# Side-chain edits in a minibinder against a bacterial mRNA interferase

An arginine on one helix of the target, a bacterial mRNA interferase, meets three acidic side chains of the starting 64-residue minibinder. Every structure and effect described here comes from computational prediction, and none has been confirmed by experiment.

Target sequence: MPLRGEVWTVNLNPTQGHEQAKERPCVVLSNDVMNTRMGLSIVVPLTGTPHYLKSGRLSPALVAIFAPEGGCTKDSYAMAYQVRTVDHSRFRTQLGKLSRGTLEKIVYSVKQIIE

Starting binder: SAREKRFRKFEEFILKMLLGDKYKNMKFKDDKEMEYLAVAIILEQDDKTMEEFFDKFDKLIDKQ

In silico complex, binder last:
Amino acid sequence: MPLRGEVWTVNLNPTQGHEQAKERPCVVLSNDVMNTRMGLSIVVPLTGTPHYLKSGRLSPALVAIFAPEGGCTKDSYAMAYQVRTVDHSRFRTQLGKLSRGTLEKIVYSVKQIIE
Amino acid sequence: SAREKRFRKFEEFILKMLLGDKYKNMKFKDDKEMEYLAVAIILEQDDKTMEEFFDKFDKLIDKQ
């Protein structure tokens, strides 16, 4: 059962069973009422590739997660602009859990992009 | 899938309930924009409020 703040590997292949199923670490953002009642969770996928503005600052659409937080083996970046809802059947392996502070930064970033 | 369809109905339920006439008058560029707004609203809600929303939604669906 994916719970809020947990990091899981998730199969994000847009066509199931089609070519090269792509597993990617994702952070669960949905609260546990949703996680327990809907069979789906709202997630943000992680990338290993940072994106910097001309100022040298990390893009505000990315939230850094420094290894080993959340079970990340490398520094990772939550891609707030790729927030999506994913069926629990696509969740594979739990990697860890984020601190509340890091989780809240990701949620804030998602809200700013959607606004 | 059946769960995805059910969740889309829940998203619409949330938007109608919280936005009311504003939702009926909103012009979304596409279905993705509507879904992102619903997600933003859902992520703001505490557990108690989400429990209430799900209870109301389940009653609505059970009557159909």

That arginine is target Arg37, paired with Glu51, Asp55 and Asp58 of binder helix 4. Binder helix 1 lies against target Met38 and Leu40, and helix 3 against target Leu29, Ile42 and Ile114. All edits are to the binder, and each mutant is made from the current lead, initially the starting design.

Mutant 1. Carrying Asp47 to Glu, Glu51 to Ala and Phe54 to Leu, all in helix 4, the binder is predicted to attach more firmly. The longer Glu47 keeps target Val33, reaches Asn31 and hydrogen-bonds to the Asp32 backbone, despite the nearby like charge. Ala51 gives up the Arg37 salt bridge. Leu54 keeps target Arg37 and Met38 but releases Val33 and Met34, while binder Phe10 gains Met38. No edit can be credited alone, and all three enter the current lead.

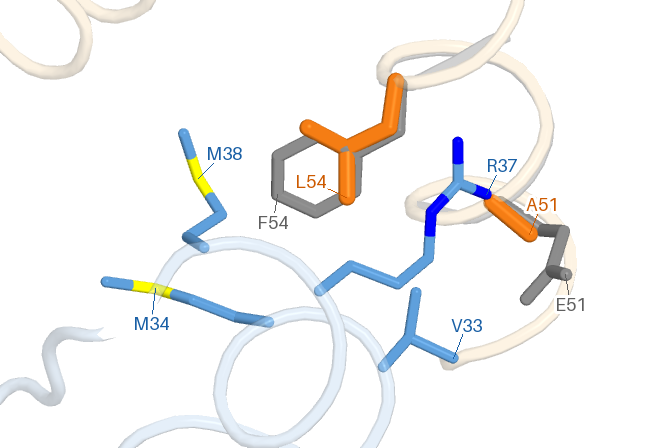
Phe54 to Leu and Glu51 to Ala beside target Val33, Met34, Arg37 and Met38, with old side chains gray, new ones orange and target residues blue. Throughout, dashed lines are the polar contacts of just the one model drawn; the description keeps to bonds found in a majority of the models.

Mutant 2. Under Lys32 to Thr and Glu35 to Asp, in helix 3, predicted binding is essentially unaffected. The shorter side chains lose a salt bridge to target Glu19 and a faint contact with Thr85, suggesting that both are dispensable.

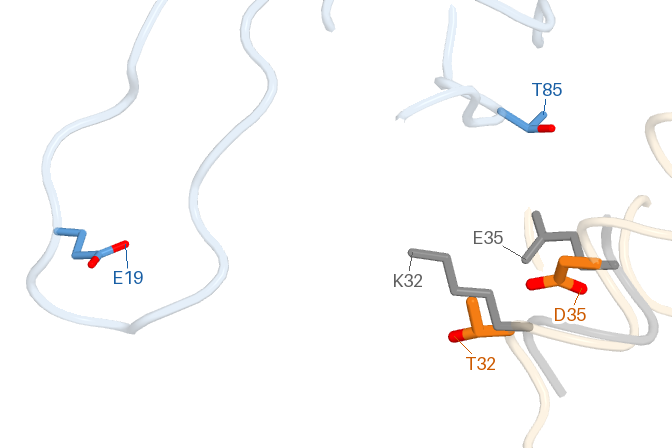
Lys32 to Thr and Glu35 to Asp, with target Glu19 and Thr85.

Mutant 3. When Phe7 to Asn and Phe10 to Trp are introduced into helix 1, modelled binding holds steady. Phe7 covers target Met34, Met38, Leu40 and Thr85, whereas the small, polar Asn retains only Leu40. Trp10 stays on Met38. Either the ring at position 7 matters little or the larger Trp offsets its loss.

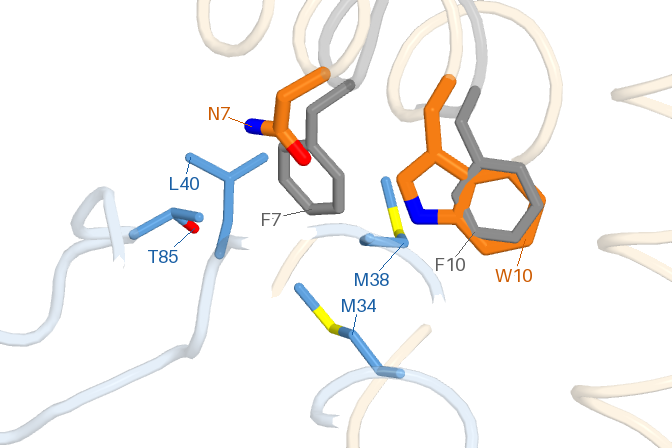
Phe7 to Asn and Phe10 to Trp, with target Met34, Met38, Leu40 and Thr85.

Mutant 4. The form with Phe7 to Trp and Met50 to Phe is predicted to perform on a par with the current lead. Trp7 keeps the same partners, and Phe50 spreads from target Val33 onto Asn31, Met34 and Met38. However, binder Leu43 leaves target Ile42 and binder Gln45 loses its backbone hydrogen bond to Asn31, so gains and losses may cancel.

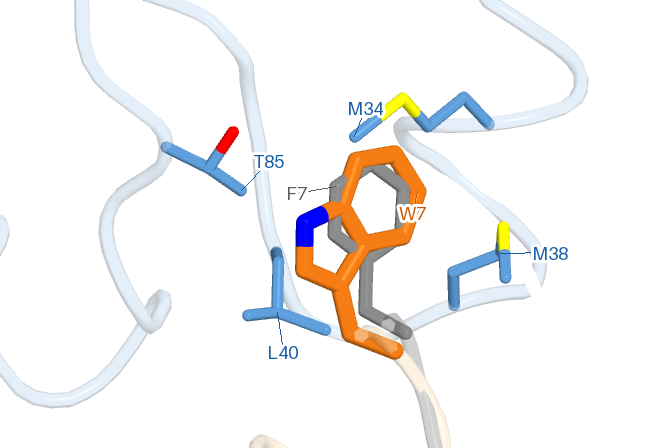
Phe7 to Trp, with target Met34, Met38, Leu40 and Thr85.

Mutant 5. For Glu4 to Met and Tyr36 to Leu, the predicted outcome is a gain of affinity. Met4, in helix 1, only grazes target Leu40 and Thr85. Leu36, in helix 3, keeps target Ile114 but drops Val83, and binder Arg3 regains a contact with Leu40. Less polar side chains may suit these hydrophobic surfaces, though the contacts offer no clear explanation. Both edits join the current lead.

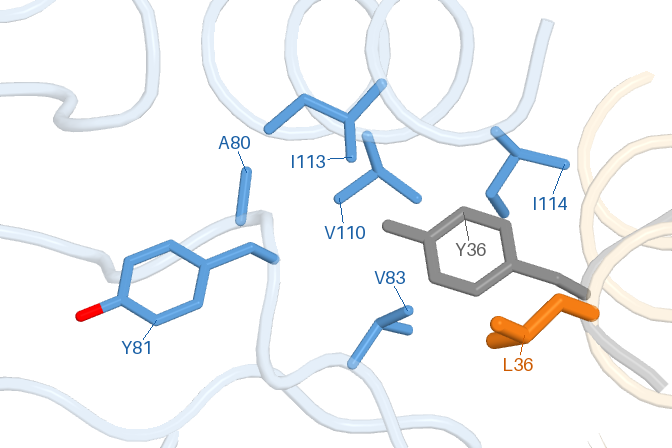
Tyr36 to Leu, with target residues including Val83, Val110 and Ile114.

Mutant 6. With Leu37 to Lys, Ala40 to Lys and Asp58 to Glu, the binder is expected to attach about as firmly as before. Where Leu37 and Ala40 offer only nonpolar contact with target Ile114, the lysines hydrogen-bond to the backbone of Lys111, Ile114 and Glu115. Glu58 preserves the salt bridge to target Arg37. The new bonds may be too exposed to water to add much.

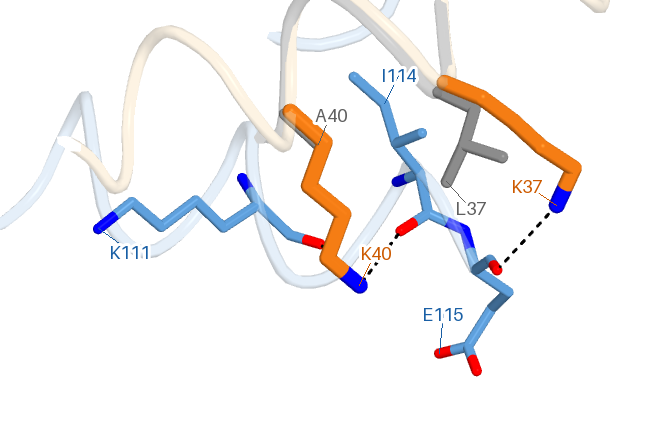
Ala40 to Lys and Leu37 to Lys, with target Lys111, Ile114 and Glu115.

Mutant 7. Under Leu43 to Val and Glu47 to Lys, predicted binding is far worse, and no reliable complex emerges. In the current lead, Leu43 rests on target Leu29 and Ile42, which the shorter Val may fail to reach. Lys47 may forfeit the hydrogen bond to the Asp32 backbone, although its charge ought to suit that side chain. Either edit could be responsible.

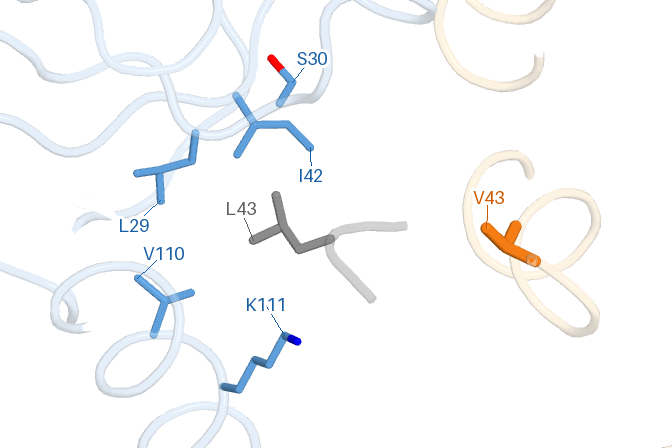
Leu43 to Val laid onto the earlier design's pose, with target residues including Leu29 and Ile42.

Mutant 8. When Lys16 to Gln, Val39 to Ile and Ala40 to Lys are introduced, computed binding barely moves. Position 16 has no lasting target contact in either form. The larger Ile39 keeps target Ile42 and adds Arg84, while Lys40 adds a hydrogen bond to the Ile114 backbone. There appears to be room here, but little reward for filling it.

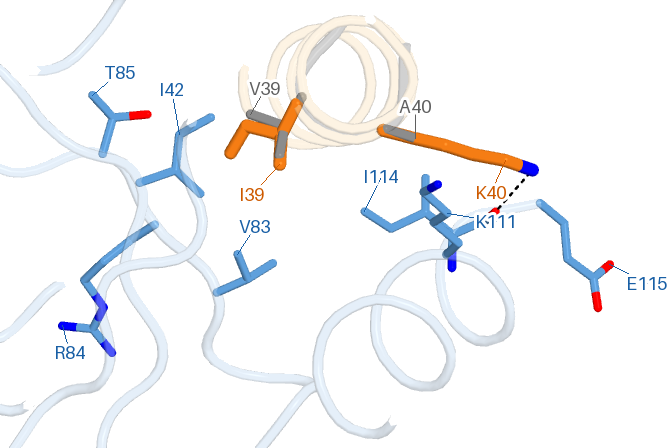
Val39 to Ile and Ala40 to Lys, with target residues including Ile42, Arg84 and Ile114.

Mutant 9. The form with Val39 to Asp and Glu47 to Ser is predicted to perform far worse than the current lead, and cannot be placed on the target with confidence. Asp would press a charge against the hydrophobic target Ile42, and Ser is probably too short to span Asn31 to Val33 as Glu does. As in mutant 7, the effect of losing Glu47 is not isolated.

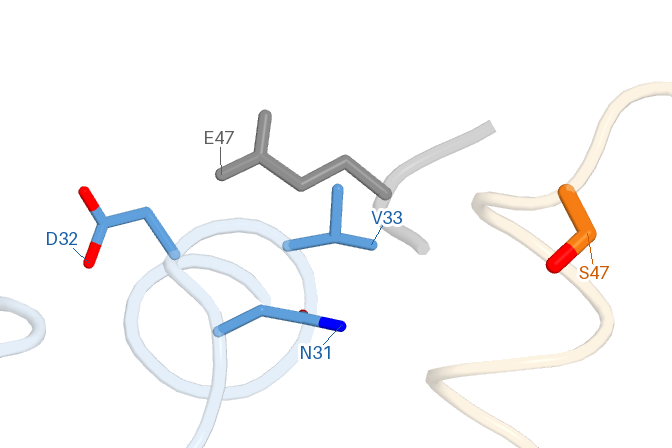
Glu47 to Ser laid onto the earlier design's pose, with target Asn31, Asp32 and Val33.

Mutant 10. For Lys32 to Arg, Val39 to Ile and Glu44 to Ser, the prediction is no appreciable change in affinity. Arg32 replaces a faint touch on target Val83 with hydrogen bonds to the Tyr81 and Val83 backbone. Ile39 extends from Ile42 to Val83 and Arg84. Ser44 hydrogen-bonds to target Lys111, where Glu simply packs. Again, extra contacts bring no evident benefit.

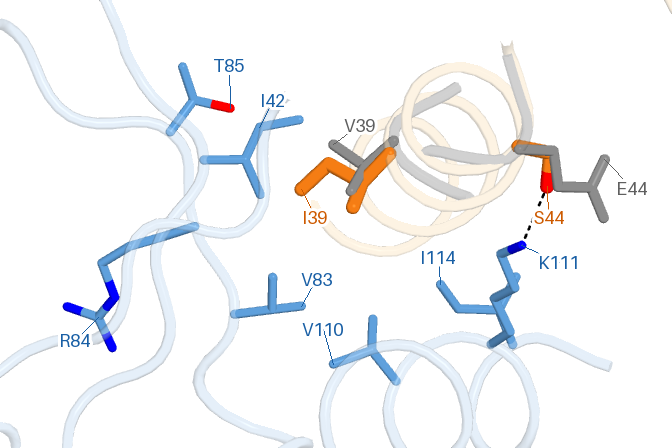
Val39 to Ile and Glu44 to Ser, with target residues including Ile42, Val83, Arg84 and Lys111.

Mutant 11. Carrying Arg3 to Lys, Leu36 to Gln and Leu54 to Val, the binder is predicted to attach with similar firmness. Lys3 preserves the salt bridge to target Asp87 and hydrogen-bonds to the Gly39 backbone, but leaves Leu40. Gln36 still lies on Ile114, so a strictly nonpolar residue seems unnecessary there. The smaller Val54 keeps target Arg37 and loses Met38.

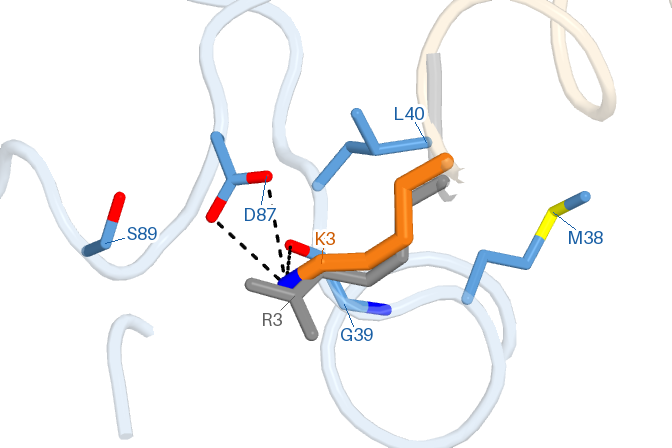
Arg3 to Lys, with target residues including Gly39, Leu40 and Asp87.

Mutant 12. Under Leu37 to Phe, Ala40 to Gly and Leu43 to Pro, modelled binding is worse. Phe37, like Leu, only brushes target Ile114, and Gly40 loses most of alanine's contact there. Pro43 retains target Leu29 and Ile42 and gains a backbone hydrogen bond to Arg4. Gly and Pro both tend to destabilize helices, so a weakened helix 3 is a plausible cause.

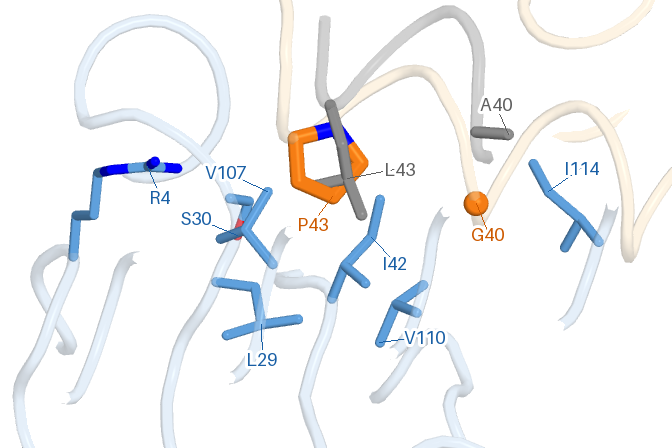
Leu43 to Pro and Ala40 to Gly, with target residues including Arg4, Leu29, Ile42 and Ile114.

Mutant 13. When Val39 to Ile and Ala40 to Lys are introduced alone, predicted binding holds steady. Ile39 again adds target Val83 and Arg84, and Lys40 lies on Ile114 as Ala does. The agreement with mutant 8 suggests that the edit at position 16 there is neutral.

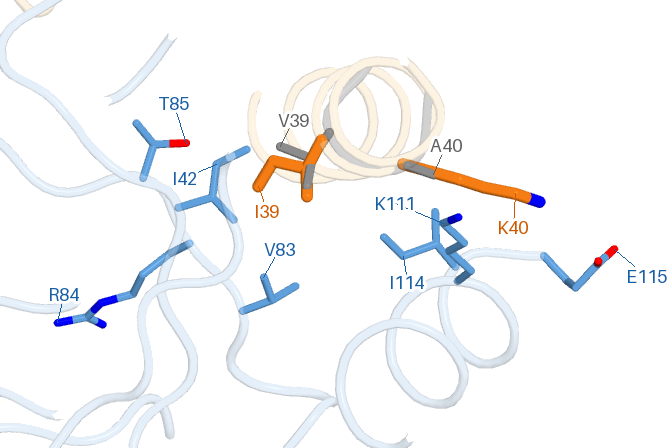
Val39 to Ile and Ala40 to Lys, with target residues including Ile42, Val83, Arg84 and Ile114.

Mutant 14. The form with Leu36 to Val, Leu37 to Ile and Leu54 to Asn is expected to perform far worse than the current lead, with no dependable binding arrangement. The two β-branched residues may strain helix 3 near target Ile114. Asn54 would put a polar group where Leu covers target Arg37 and Met38, a position that accepts the nonpolar Phe and Val. These explanations cannot be separated.

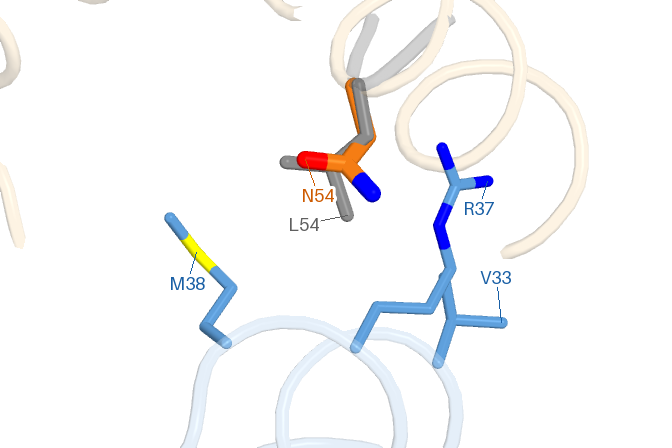
Leu54 to Asn laid onto the earlier design's pose, with target Val33, Arg37 and Met38.

Mutant 15. For Ala40 to Lys and Asp58 to Glu, the computed affinity is about unchanged. Lys40 stays on target Ile114 and adds a salt bridge to Glu115, while Glu58 pairs with Arg37 as Asp does. Either acid apparently serves, and the additional ion pair yields no clear gain.

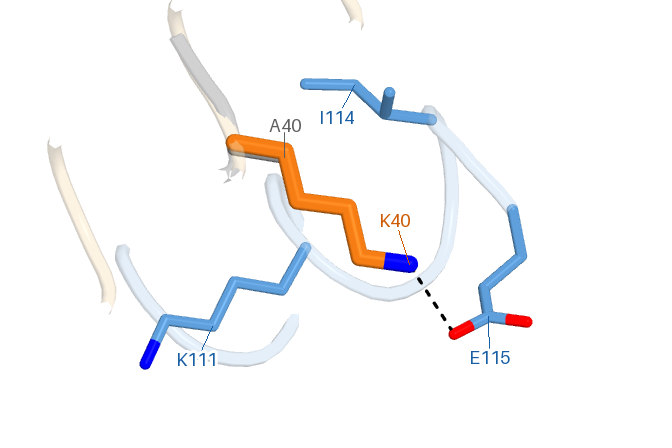
Ala40 to Lys, with target Lys111, Ile114 and Glu115.

Mutant 16. Carrying Phe13 to Val, Lys16 to Gln and Glu44 to Asn, the binder is predicted to attach less firmly. Positions 13 and 16 have no persistent target contact before or after, and Asn44 keeps target Lys111 while adding a hydrogen bond. The contacts do not explain the decline. Since mutants with Gln16 or Ser44 fare about as well as the current lead, one possibility is that Phe13 supports the binder's own fold.

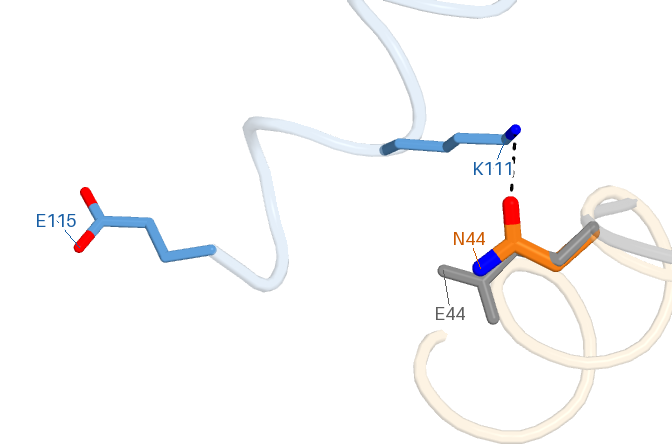
Glu44 to Asn, with target Lys111 and Glu115.

The best design is mutant 5, which is predicted to bind far better than the start and has a confidently modelled interface. It carries Glu4 to Met, Tyr36 to Leu, Asp47 to Glu, Glu51 to Ala and Phe54 to Leu.

Final binder: SARMKRFRKFEEFILKMLLGDKYKNMKFKDDKEMELLAVAIILEQDEKTMAEFLDKFDKLIDKQ

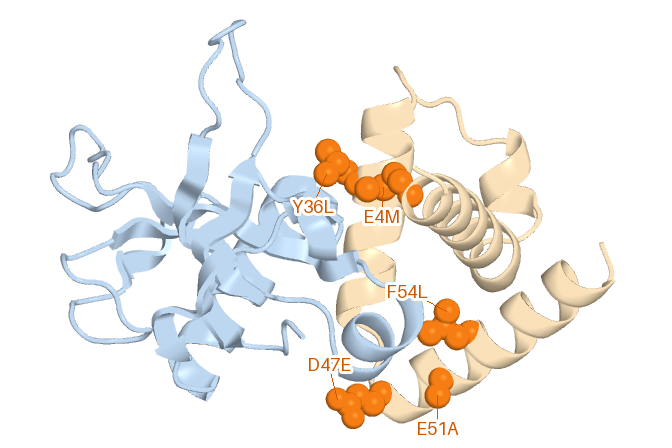
The final complex, with the target pale blue, the binder pale orange and side chains that differ from the start as orange spheres.

The predictions favor a nonpolar center, with binder Val39 or Ile39 and Leu43 on the target's Leu29 and Ile42 patch, and Leu36 and Ala40 on Ile114. In helix 4 they favor Glu47 along target Asn31 to Val33, Met50 and Ala51 on Val33, and a nonpolar residue at 54 against Arg37 and Met38. At the margins, acids at binder positions 55 and 58 pair with target Arg37, and a basic residue at 3 pairs with Asp87. Binder Phe7 and Phe10 cover target Met38 but tolerate replacement, and extra polar contacts from positions 32, 37 and 40 add little.

The changes to avoid are inferred only from combined edits. They are a charge at binder position 39, Val at 43, Lys or Ser at 47, Asn at 54, Gly, Pro or paired β-branched replacements in helix 3, and possibly a smaller residue at 13 or Asn at 44.